# Questions on a minibinder for GreA

The surface this binder covers is a patchwork of strands, loops and helical segments, where tyrosines, leucines and prolines lie among charged side chains. It belongs to transcription elongation factor GreA from Actinomycetes.

Target sequence: MTVSDTKVTWLTQEAYDRLKSELDELIENRPVIAAKINDSREEGDLKENGGYHAAREEQGQQEARIRHLQELLRTAKVGEAPTNSGVAEPGMVLTVRYDGDDDEETFLLATREEGGQGPMEVYSPDSPLGKALLGAREGESREYSLPNGKTQKVTLVKAVPYSG

Starting binder sequence: QSERERELRERTELMDALFEELAERFPGHRRIRRLRRRFRELRAGGDKRELRRFVRRMFAGELPELIREAQ

Backbone model:
């Protein structure tokens, strides 16, 4: 097991609270799912019991989610953004300008789990735009591919740490 | 008729084809259905600026994540 590959080191307070609440609810639901499995076992032939199989599948999904949330919350740093202004990194608020367009777009570079559900747009570091911008300095231009093979050029105008 | 209008038309048709494929591969997926409905509304409503922003946002980030989540 590698602990060094936790790529998510930052969460907004909103995201942390939401994920913590979900984790608590999942843990509280463990006895309910265990009871479903036990009740289904008492009905006899488990091989032909659709309720038993559905309950086992639900348990597996729930336990996987619990493990993910526990690891994420254990390693998260809440409200702390990178201090390296001017460089596109996770936790930065980026302003970009698309080639051929006068409009600027401002967004938080983070996953939906990391960035909460506030009014600010969020793009993942794994998205086409996010991948293209990672490591860029203000003033640099990058490109990402569209599904038809053409590219979209974008220029990083501003990169500042998220502060709110 | 500008290069920007031609580009928007091409990207819009591309997105329409992708949504059709996604709806066929993932029938009943609520987020795919909601986004496709929103796309159709913007396309029918005639507000090209809002449509362009939607299409840009989908290709820049949201569509690839949606495909990954639906699998």
């Amino acid at each position: 097991m590698t602990v060094s590959d936790t790529k998510v080191t930052w969460l907004t307070q909103e995201a942390y609270d939401r994920l913590k609440s979900e984790l608590d609810e999942l843990i509280e639901n463990r006895p309910v799912i265990a009871a479903k499995i036990n009740d289904s076992r008492e009905e006899g032939d488990l091989k032909e019991n659709g309720g038993y199989h559905a309950a086992r599948e639900e348990q597996g999904q729930q336990e996987a989610r619990i493990r993910h949330l526990q690891e994420l919350l254990r390693t998260a740093k809440v409200g702390e953004a990178p201090t390296n202004s001017g460089v596109a990194e996770p936790g930065m608020v980026l302003t970009v300008r698309y080639d051929g367009d006068d409009d600027e777009e401002t967004f938080l570079l983070a996953t939906r789990e990391e960035g909460g559900q506030g009014p600010m747009e969020v793009y993942s570091p794994d998205s086409p735009l996010g991948k293209a911008l990672l490591g860029a300095r203000e003033g640099e231009s990058r490109e990402y591919s569209l599904p038809n093979g053409k590219t979209q050029k974008v220029t990083l105008v501003k990169a500042v740490p998220y502060s709110g | 008729q500008s290069e920007r209008e031609r580009e928007l038309r091409e990207r819009t048709e591309l997105m329409d084809a992708l949504f059709e494929e996604l709806a066929e591969r993932f029938p009943g997926h609520r987020r795919i259905r909601r986004l496709r409905r929103r796309f159709r509304e913007l396309r029918a409503g005639g507000d090209k600026r809002e449509l362009r922003r939607f299409v840009r946002r989908m290709f820049a980030g949201e569509l690839p994540e949606l495909i990954r989540e639906a699998q």

All structures and binding outcomes here are computed predictions, not measurements.

The binder has 71 residues in four helices and initially meets GreA mainly through helices 1 and 3. Below, residues numbered up to 71 are the binder's, and higher numbers are the target's. Each mutant is built on the running best, at first the starting design.

## Glutamate 10 to asparagine, arginine 57 to isoleucine

Can this mutant out-bind the running best?

Result: No, it is predicted to fall far short. Glu10, on helix 1, forms a salt bridge with target Lys150, while Arg57, on helix 3, grazes Glu121 and Tyr123. The mutant has no reliable placement on GreA. Removing charges near oppositely charged partners may explain this, but neither mutation is isolated.

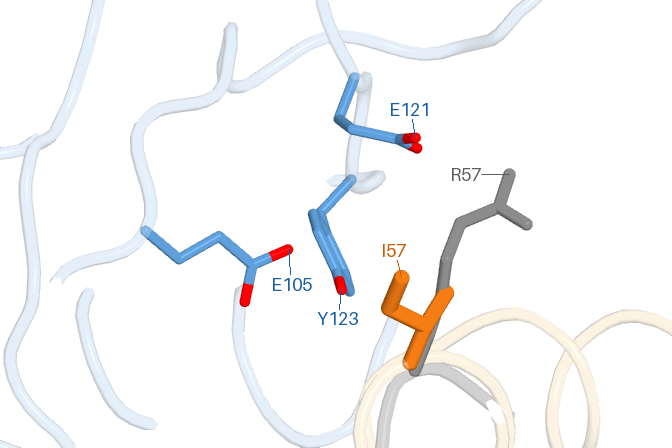
Arginine 57 to isoleucine, laid onto the earlier pose, with the old side chain gray, the new one orange and target Glu105, Glu121 and Tyr123 blue. These views use one predicted model apiece and draw its polar contacts as dashes; the text follows the consensus of the predictions, so the two can differ.

## Arginine 56 to glutamate, glycine 61 to methionine

Where does this mutant stand relative to the running best?

Result: Far behind in predicted binding. Arg56, on helix 3, rests against target Tyr98 and pairs with Asp101; Gly61, in the following loop, skims Tyr123, Ser127 and Pro128. No dependable complex emerges, perhaps because glutamate puts a negative charge beside Asp101.

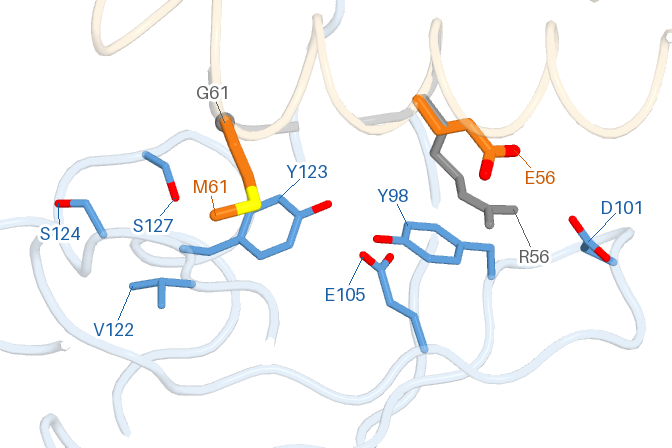
Arginine 56 to glutamate and glycine 61 to methionine, overlaid on the earlier pose near target Tyr98, Asp101 and Tyr123.

## Leucine 22 to phenylalanine, proline 64 to aspartate

Would these mutations be worth keeping?

Result: Yes, predicted binding improves, and this becomes the running best. Position 22, on helix 1, has no lasting target contact either way. Asp64, on helix 4, lies against target Pro128 as the proline does, so the contacts do not explain the gain.

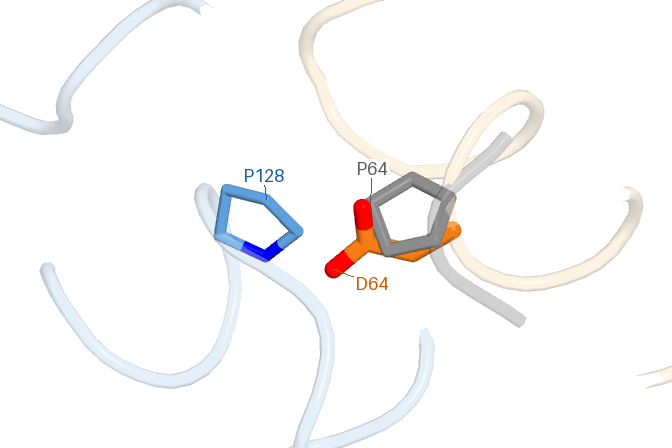
Proline 64 to aspartate beside target Pro128.

## Arginine 56 to methionine, phenylalanine 59 to arginine

What is the binding outcome?

Result: A large predicted reduction, with the binder's position uncertain. Methionine cannot reproduce Arg56's salt bridge to target Asp101. Phe59, on helix 3, covers target Leu146 and Pro147, a nonpolar patch that probably suits a charged arginine poorly.

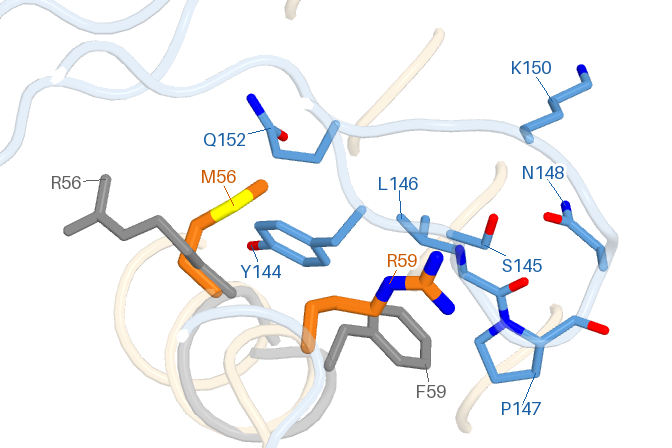
Arginine 56 to methionine and phenylalanine 59 to arginine, overlaid on the earlier pose near target Leu146 and Pro147.

## Glutamate 10 to isoleucine, arginine 56 to glutamate

Is this mutant going to bind worse?

Result: Yes, far worse by prediction, and it cannot be placed reliably. Neither replacement can keep the original salt bridge, to target Lys150 or Asp101 respectively, and Glu56 may also repel Asp101.

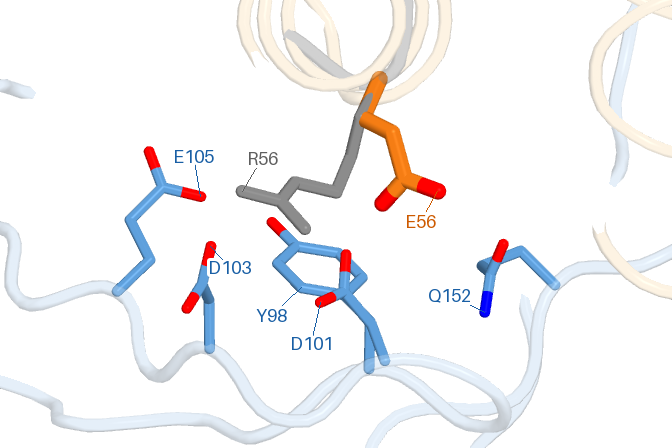
Arginine 56 to glutamate, overlaid on the earlier pose near target Tyr98, Asp101 and Asp103.

## Glutamate 10 to tyrosine, arginine 11 to glutamine

Would these mutations hurt the binder's grip?

Result: Yes, modelled binding weakens greatly. Tyr10 trades the salt bridge with target Lys150 for packing and a hydrogen bond with Asn148. Its helix 1 neighbour Arg11 lies along target Leu146 and hydrogen-bonds to Gln152, whereas the shorter Gln11 only brushes Leu146. The new contacts apparently cannot repay the losses.

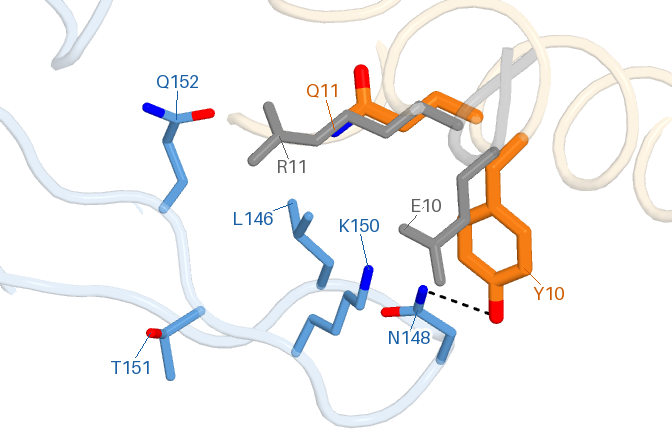
Glutamate 10 to tyrosine and arginine 11 to glutamine, with target Leu146, Asn148, Lys150 and Gln152.

## Glutamate 10 to glutamine, alanine 60 to leucine

Can this mutant out-bind the running best?

Result: No, it falls far short in the prediction, with no trustworthy bound arrangement. Ala60, on helix 3, nestles against target Tyr123 and Leu129, and its backbone hydrogen-bonds to Leu129's. Leucine may be too bulky for so close an approach, while Gln10 lacks the charge to pair with Lys150.

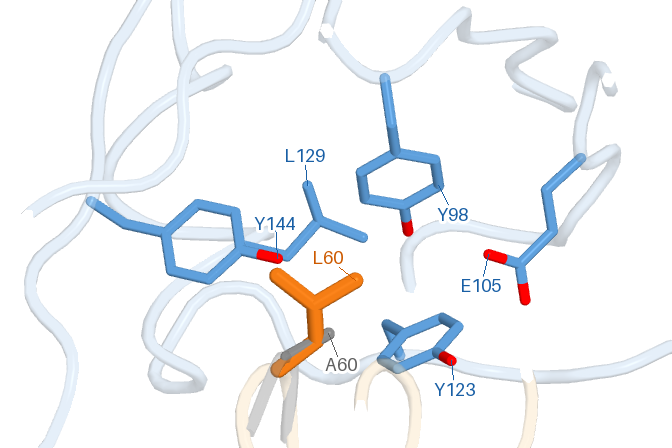
Alanine 60 to leucine, overlaid on the earlier pose near target Tyr123, Leu129 and Tyr144.

## Arginine 49 to tyrosine, glycine 61 to histidine

Where does this mutant stand?

Result: Far behind the running best in computed binding. On helix 3, Tyr49 replaces a salt bridge to target Asp103 with a hydrogen bond and packing. His61 settles against Tyr123 and Ser127, but Ala60 loses its packing with Tyr123, and Arg57 with Glu121. The lost charge or crowding by histidine could be responsible.

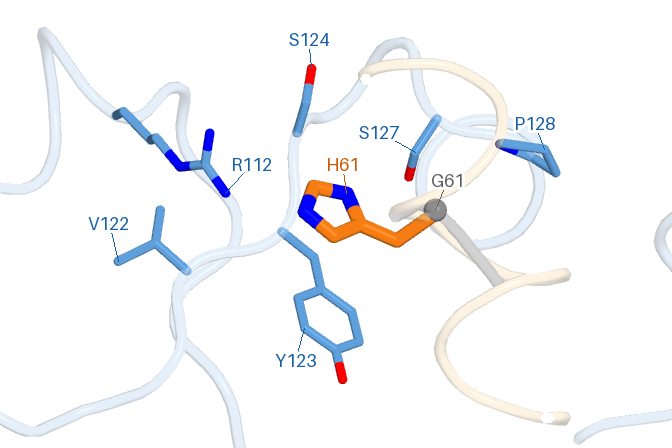
Glycine 61 to histidine beside target Tyr123 and Ser127.

## Glutamate 10 to tryptophan, arginine 56 to methionine

Is this pair worth adopting?

Result: No, predicted binding declines sharply, and where the binder sits is unresolved. Large, mostly nonpolar side chains seem unable to stand in for the salt bridges to target Lys150 and Asp101, though the two effects cannot be separated.

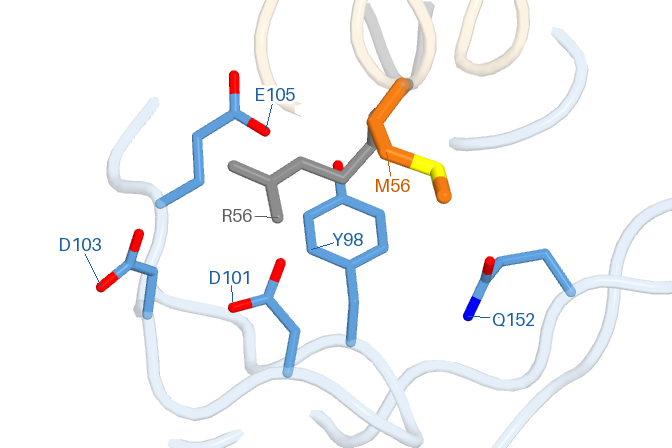
Arginine 56 to methionine, overlaid on the earlier pose near target Tyr98 and Asp101.

## Arginine 4 to alanine, arginine 68 to proline

What happens to binding?

Result: A predicted reduction. Ala4, on helix 1, gives up a hydrogen bond to the backbone of target Gly100, and Pro68 loses a faint contact with Asp126. Proline, lacking a backbone amide hydrogen, may also unsettle helix 4.

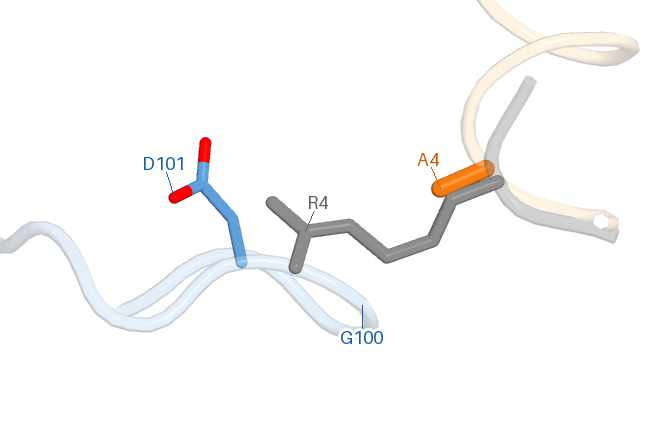
Arginine 4 to alanine near target Gly100 and Asp101.

## Leucine 14 to tyrosine, arginine 53 to asparagine

Will this mutant bind worse?

Result: Yes, it is expected to bind far worse. Tyr14, on helix 1, keeps leucine's packing with target Pro147 and Asn148 and adds a hydrogen bond to Pro147's backbone. However, Arg11 and Leu18 lose their packing with Leu146 and Pro147 respectively, suggesting that the larger ring displaces its neighbours. Asn53, on helix 3, forfeits a salt bridge to Asp103. New bridges from Arg52 to Asp101 and Asp103, and contact between Leu63 and Pro147, do not compensate.

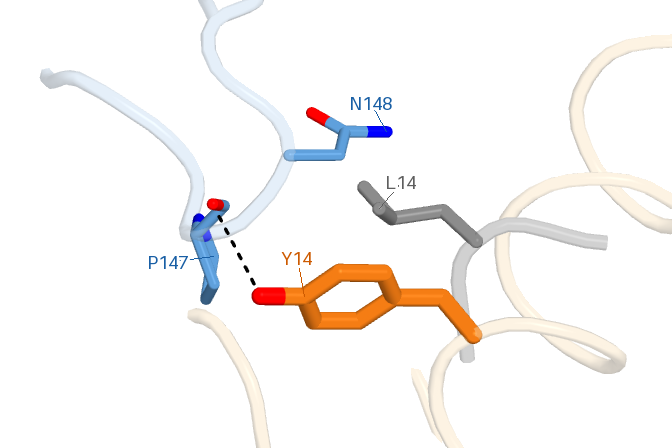
Leucine 14 to tyrosine beside target Pro147 and Asn148.

## Phenylalanine 22 to leucine, glycine 61 to methionine

Would these mutations loosen the binder's grip?

Result: No, they are predicted to improve it, and this becomes the running best. The restored Leu22 still makes no lasting target contact. Met61 lies across target Tyr123, Ser124 and Ser127, a surface glycine hardly reaches. Arg57 gains a hydrogen bond to Val122's backbone, though it loses packing with Glu121 and nears the positive Arg112. Methionine's flexible chain plausibly drives the gain, which would implicate Glu56 in their earlier joint loss.

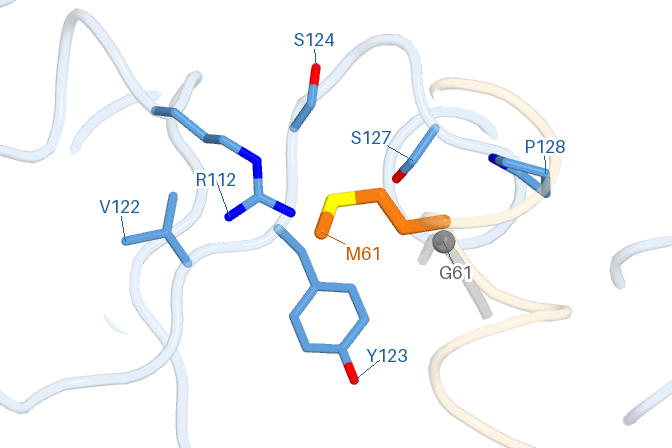
Glycine 61 to methionine beside target Tyr123, Ser124 and Ser127.

## Aspartate 64 to valine, glutamate 65 to glutamine

Can this mutant out-bind the running best?

Result: No, its modelled binding falls short. Val64 still meets target Pro128, but Gln65 exchanges a salt bridge with Arg112 for a glancing contact with Ser124. Negative charge on helix 4 appears useful here.

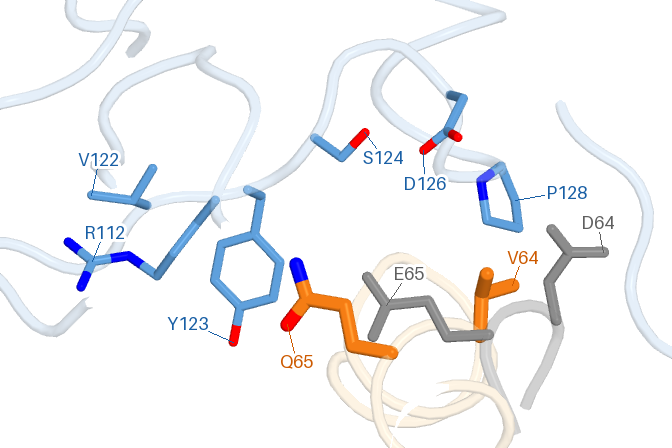
Aspartate 64 to valine and glutamate 65 to glutamine, with target Arg112, Ser124 and Pro128.

## Arginine 9 to alanine, arginine 56 to histidine

Where does this mutant stand against the running best?

Result: Far behind by prediction, with no credible placement. Arg9, on helix 1, has no stable target partner. That casts suspicion on the shorter, mostly neutral His56 as a substitute against target Tyr98 and Asp101, although Ala9 could act indirectly.

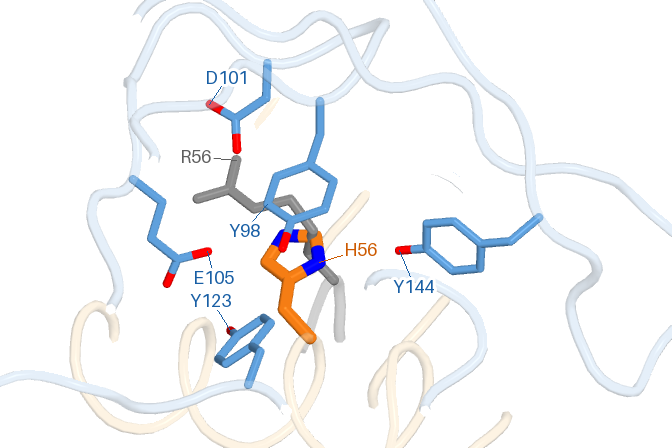
Arginine 56 to histidine near target Tyr98, Asp101 and Tyr123.

## Arginine 57 to serine, aspartate 64 to tyrosine

Would these mutations be worth keeping?

Result: No, computed binding declines. Arg57 pairs with target Glu121, bonds to Val122's backbone and leans on Tyr123; Ser57 only hydrogen-bonds to Tyr123. Tyr64 spreads beyond Pro128 to Asp126 and Ser127, and Arg53 gains a bridge to Asp103. Meanwhile, Ala60 parts from Tyr123, Met61 from Ser124 and Glu65 from Arg112, losses that seem to outweigh the additions.

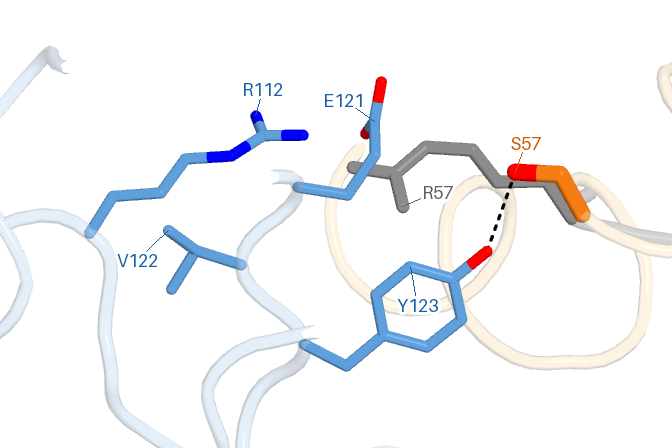
Arginine 57 to serine among target Arg112, Glu121, Val122 and Tyr123.

## Threonine 12 to alanine, arginine 56 to histidine

What is the binding outcome?

Result: A predicted reduction. Position 12, on helix 1, holds no target contact either way. His56 stays against target Tyr98 but offers Asp101 a hydrogen bond, probably a weaker link than the salt bridge. Arg52 picks up a bridge to Asp101, and Leu63 meets Pro147. This may cushion the loss, but why the earlier His56 mutant fares worse is unclear.

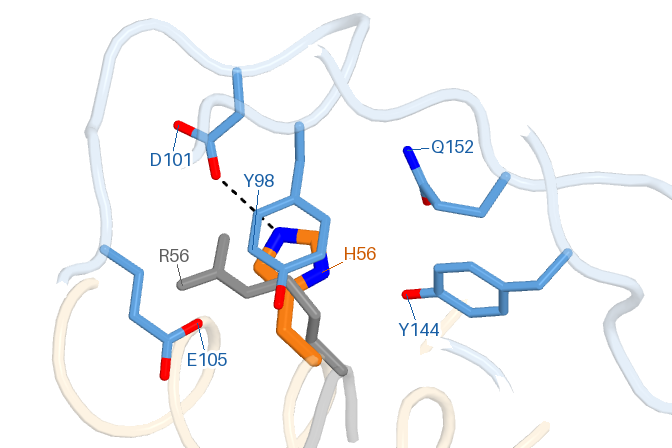
Arginine 56 to histidine beside target Tyr98 and Asp101.

## Alanine 60 to valine, methionine 61 to serine

Is this mutant going to bind worse?

Result: Yes, much worse in the prediction. Val60 retains alanine's packing with target Tyr123, Leu129 and Tyr144, and its backbone hydrogen bond. Ser61 reaches only Tyr123, abandoning Ser124 and Ser127, and Arg57 loses its bond to Val122. Reduced coverage at 61, strain from branched valine, or both may be responsible.

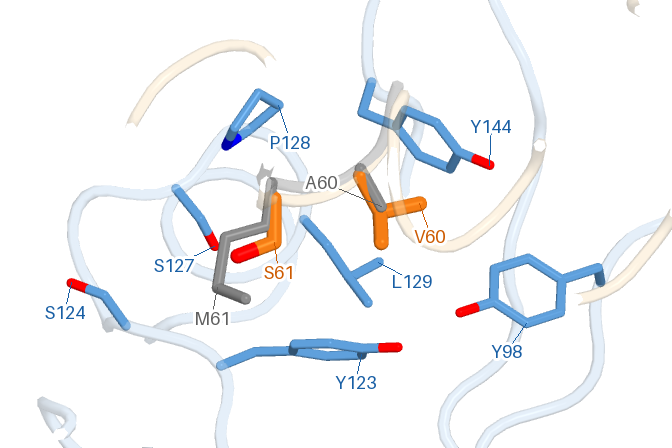
Alanine 60 to valine and methionine 61 to serine, with target Tyr123, Ser124, Ser127 and Leu129.

## Glutamate 10 to serine, alanine 60 to threonine

Would these mutations hurt the binder's grip?

Result: Yes, predicted binding weakens greatly, leaving no dependable complex. Glu10 only grazes target Lys150 in the running best, so threonine is the likelier cause: it brings a branched, polar group to the snug site among Tyr123, Leu129 and Tyr144.

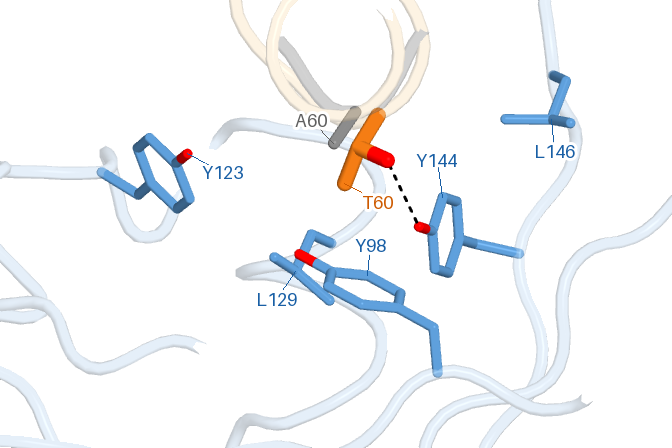
Alanine 60 to threonine near target Tyr123, Leu129 and Tyr144.

## Which design is best overall?

The best carries glycine 61 to methionine and proline 64 to aspartate, with position 22 back to leucine. It is predicted to bind far better than the start, through a confidently modelled interface.

Final binder sequence: QSERERELRERTELMDALFEELAERFPGHRRIRRLRRRFRELRAGGDKRELRRFVRRMFAMELDELIREAQ

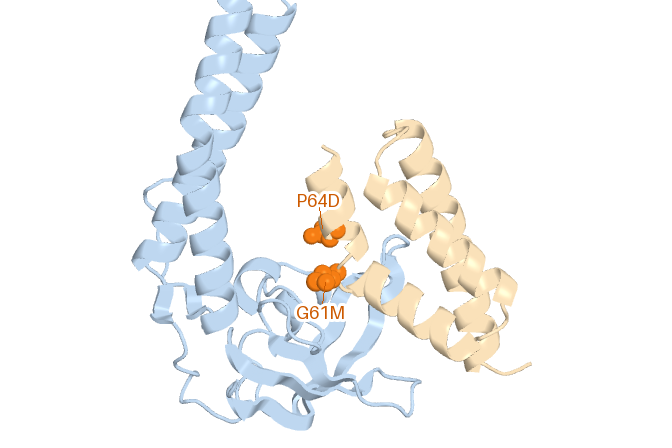
The final complex, with GreA pale blue, the binder pale orange and the side chains that differ from the start as orange spheres.

## What does GreA want from a binder?

Since mutations come in pairs, single-position preferences are inferences. The predictions favor a close-fitting nonpolar centre: small Ala60 against target Tyr123, Leu129 and Tyr144, flexible Met61 across Tyr123, Ser124 and Ser127, and Phe59, Leu14 and Leu18 over the stretch from Leu146 to Asn148.

Around it, they favor long, charged side chains: Arg56 for target Tyr98 and Asp101, Arg57 for Glu121, Arg49 or Arg53 for Asp103, Arg11 for Leu146 and Gln152, and Glu62 and Glu65 for Arg112. Asp64 and Glu10 also look worth retaining, though their final contacts do not show why.

They disfavor neutralizing or reversing the charge at 56, enlarging 60, shortening Met61, charging 59, and putting a bulky ring at 14 or proline at 68. Added contacts generally fail to improve predicted binding when established packing and salt bridges are lost along the way.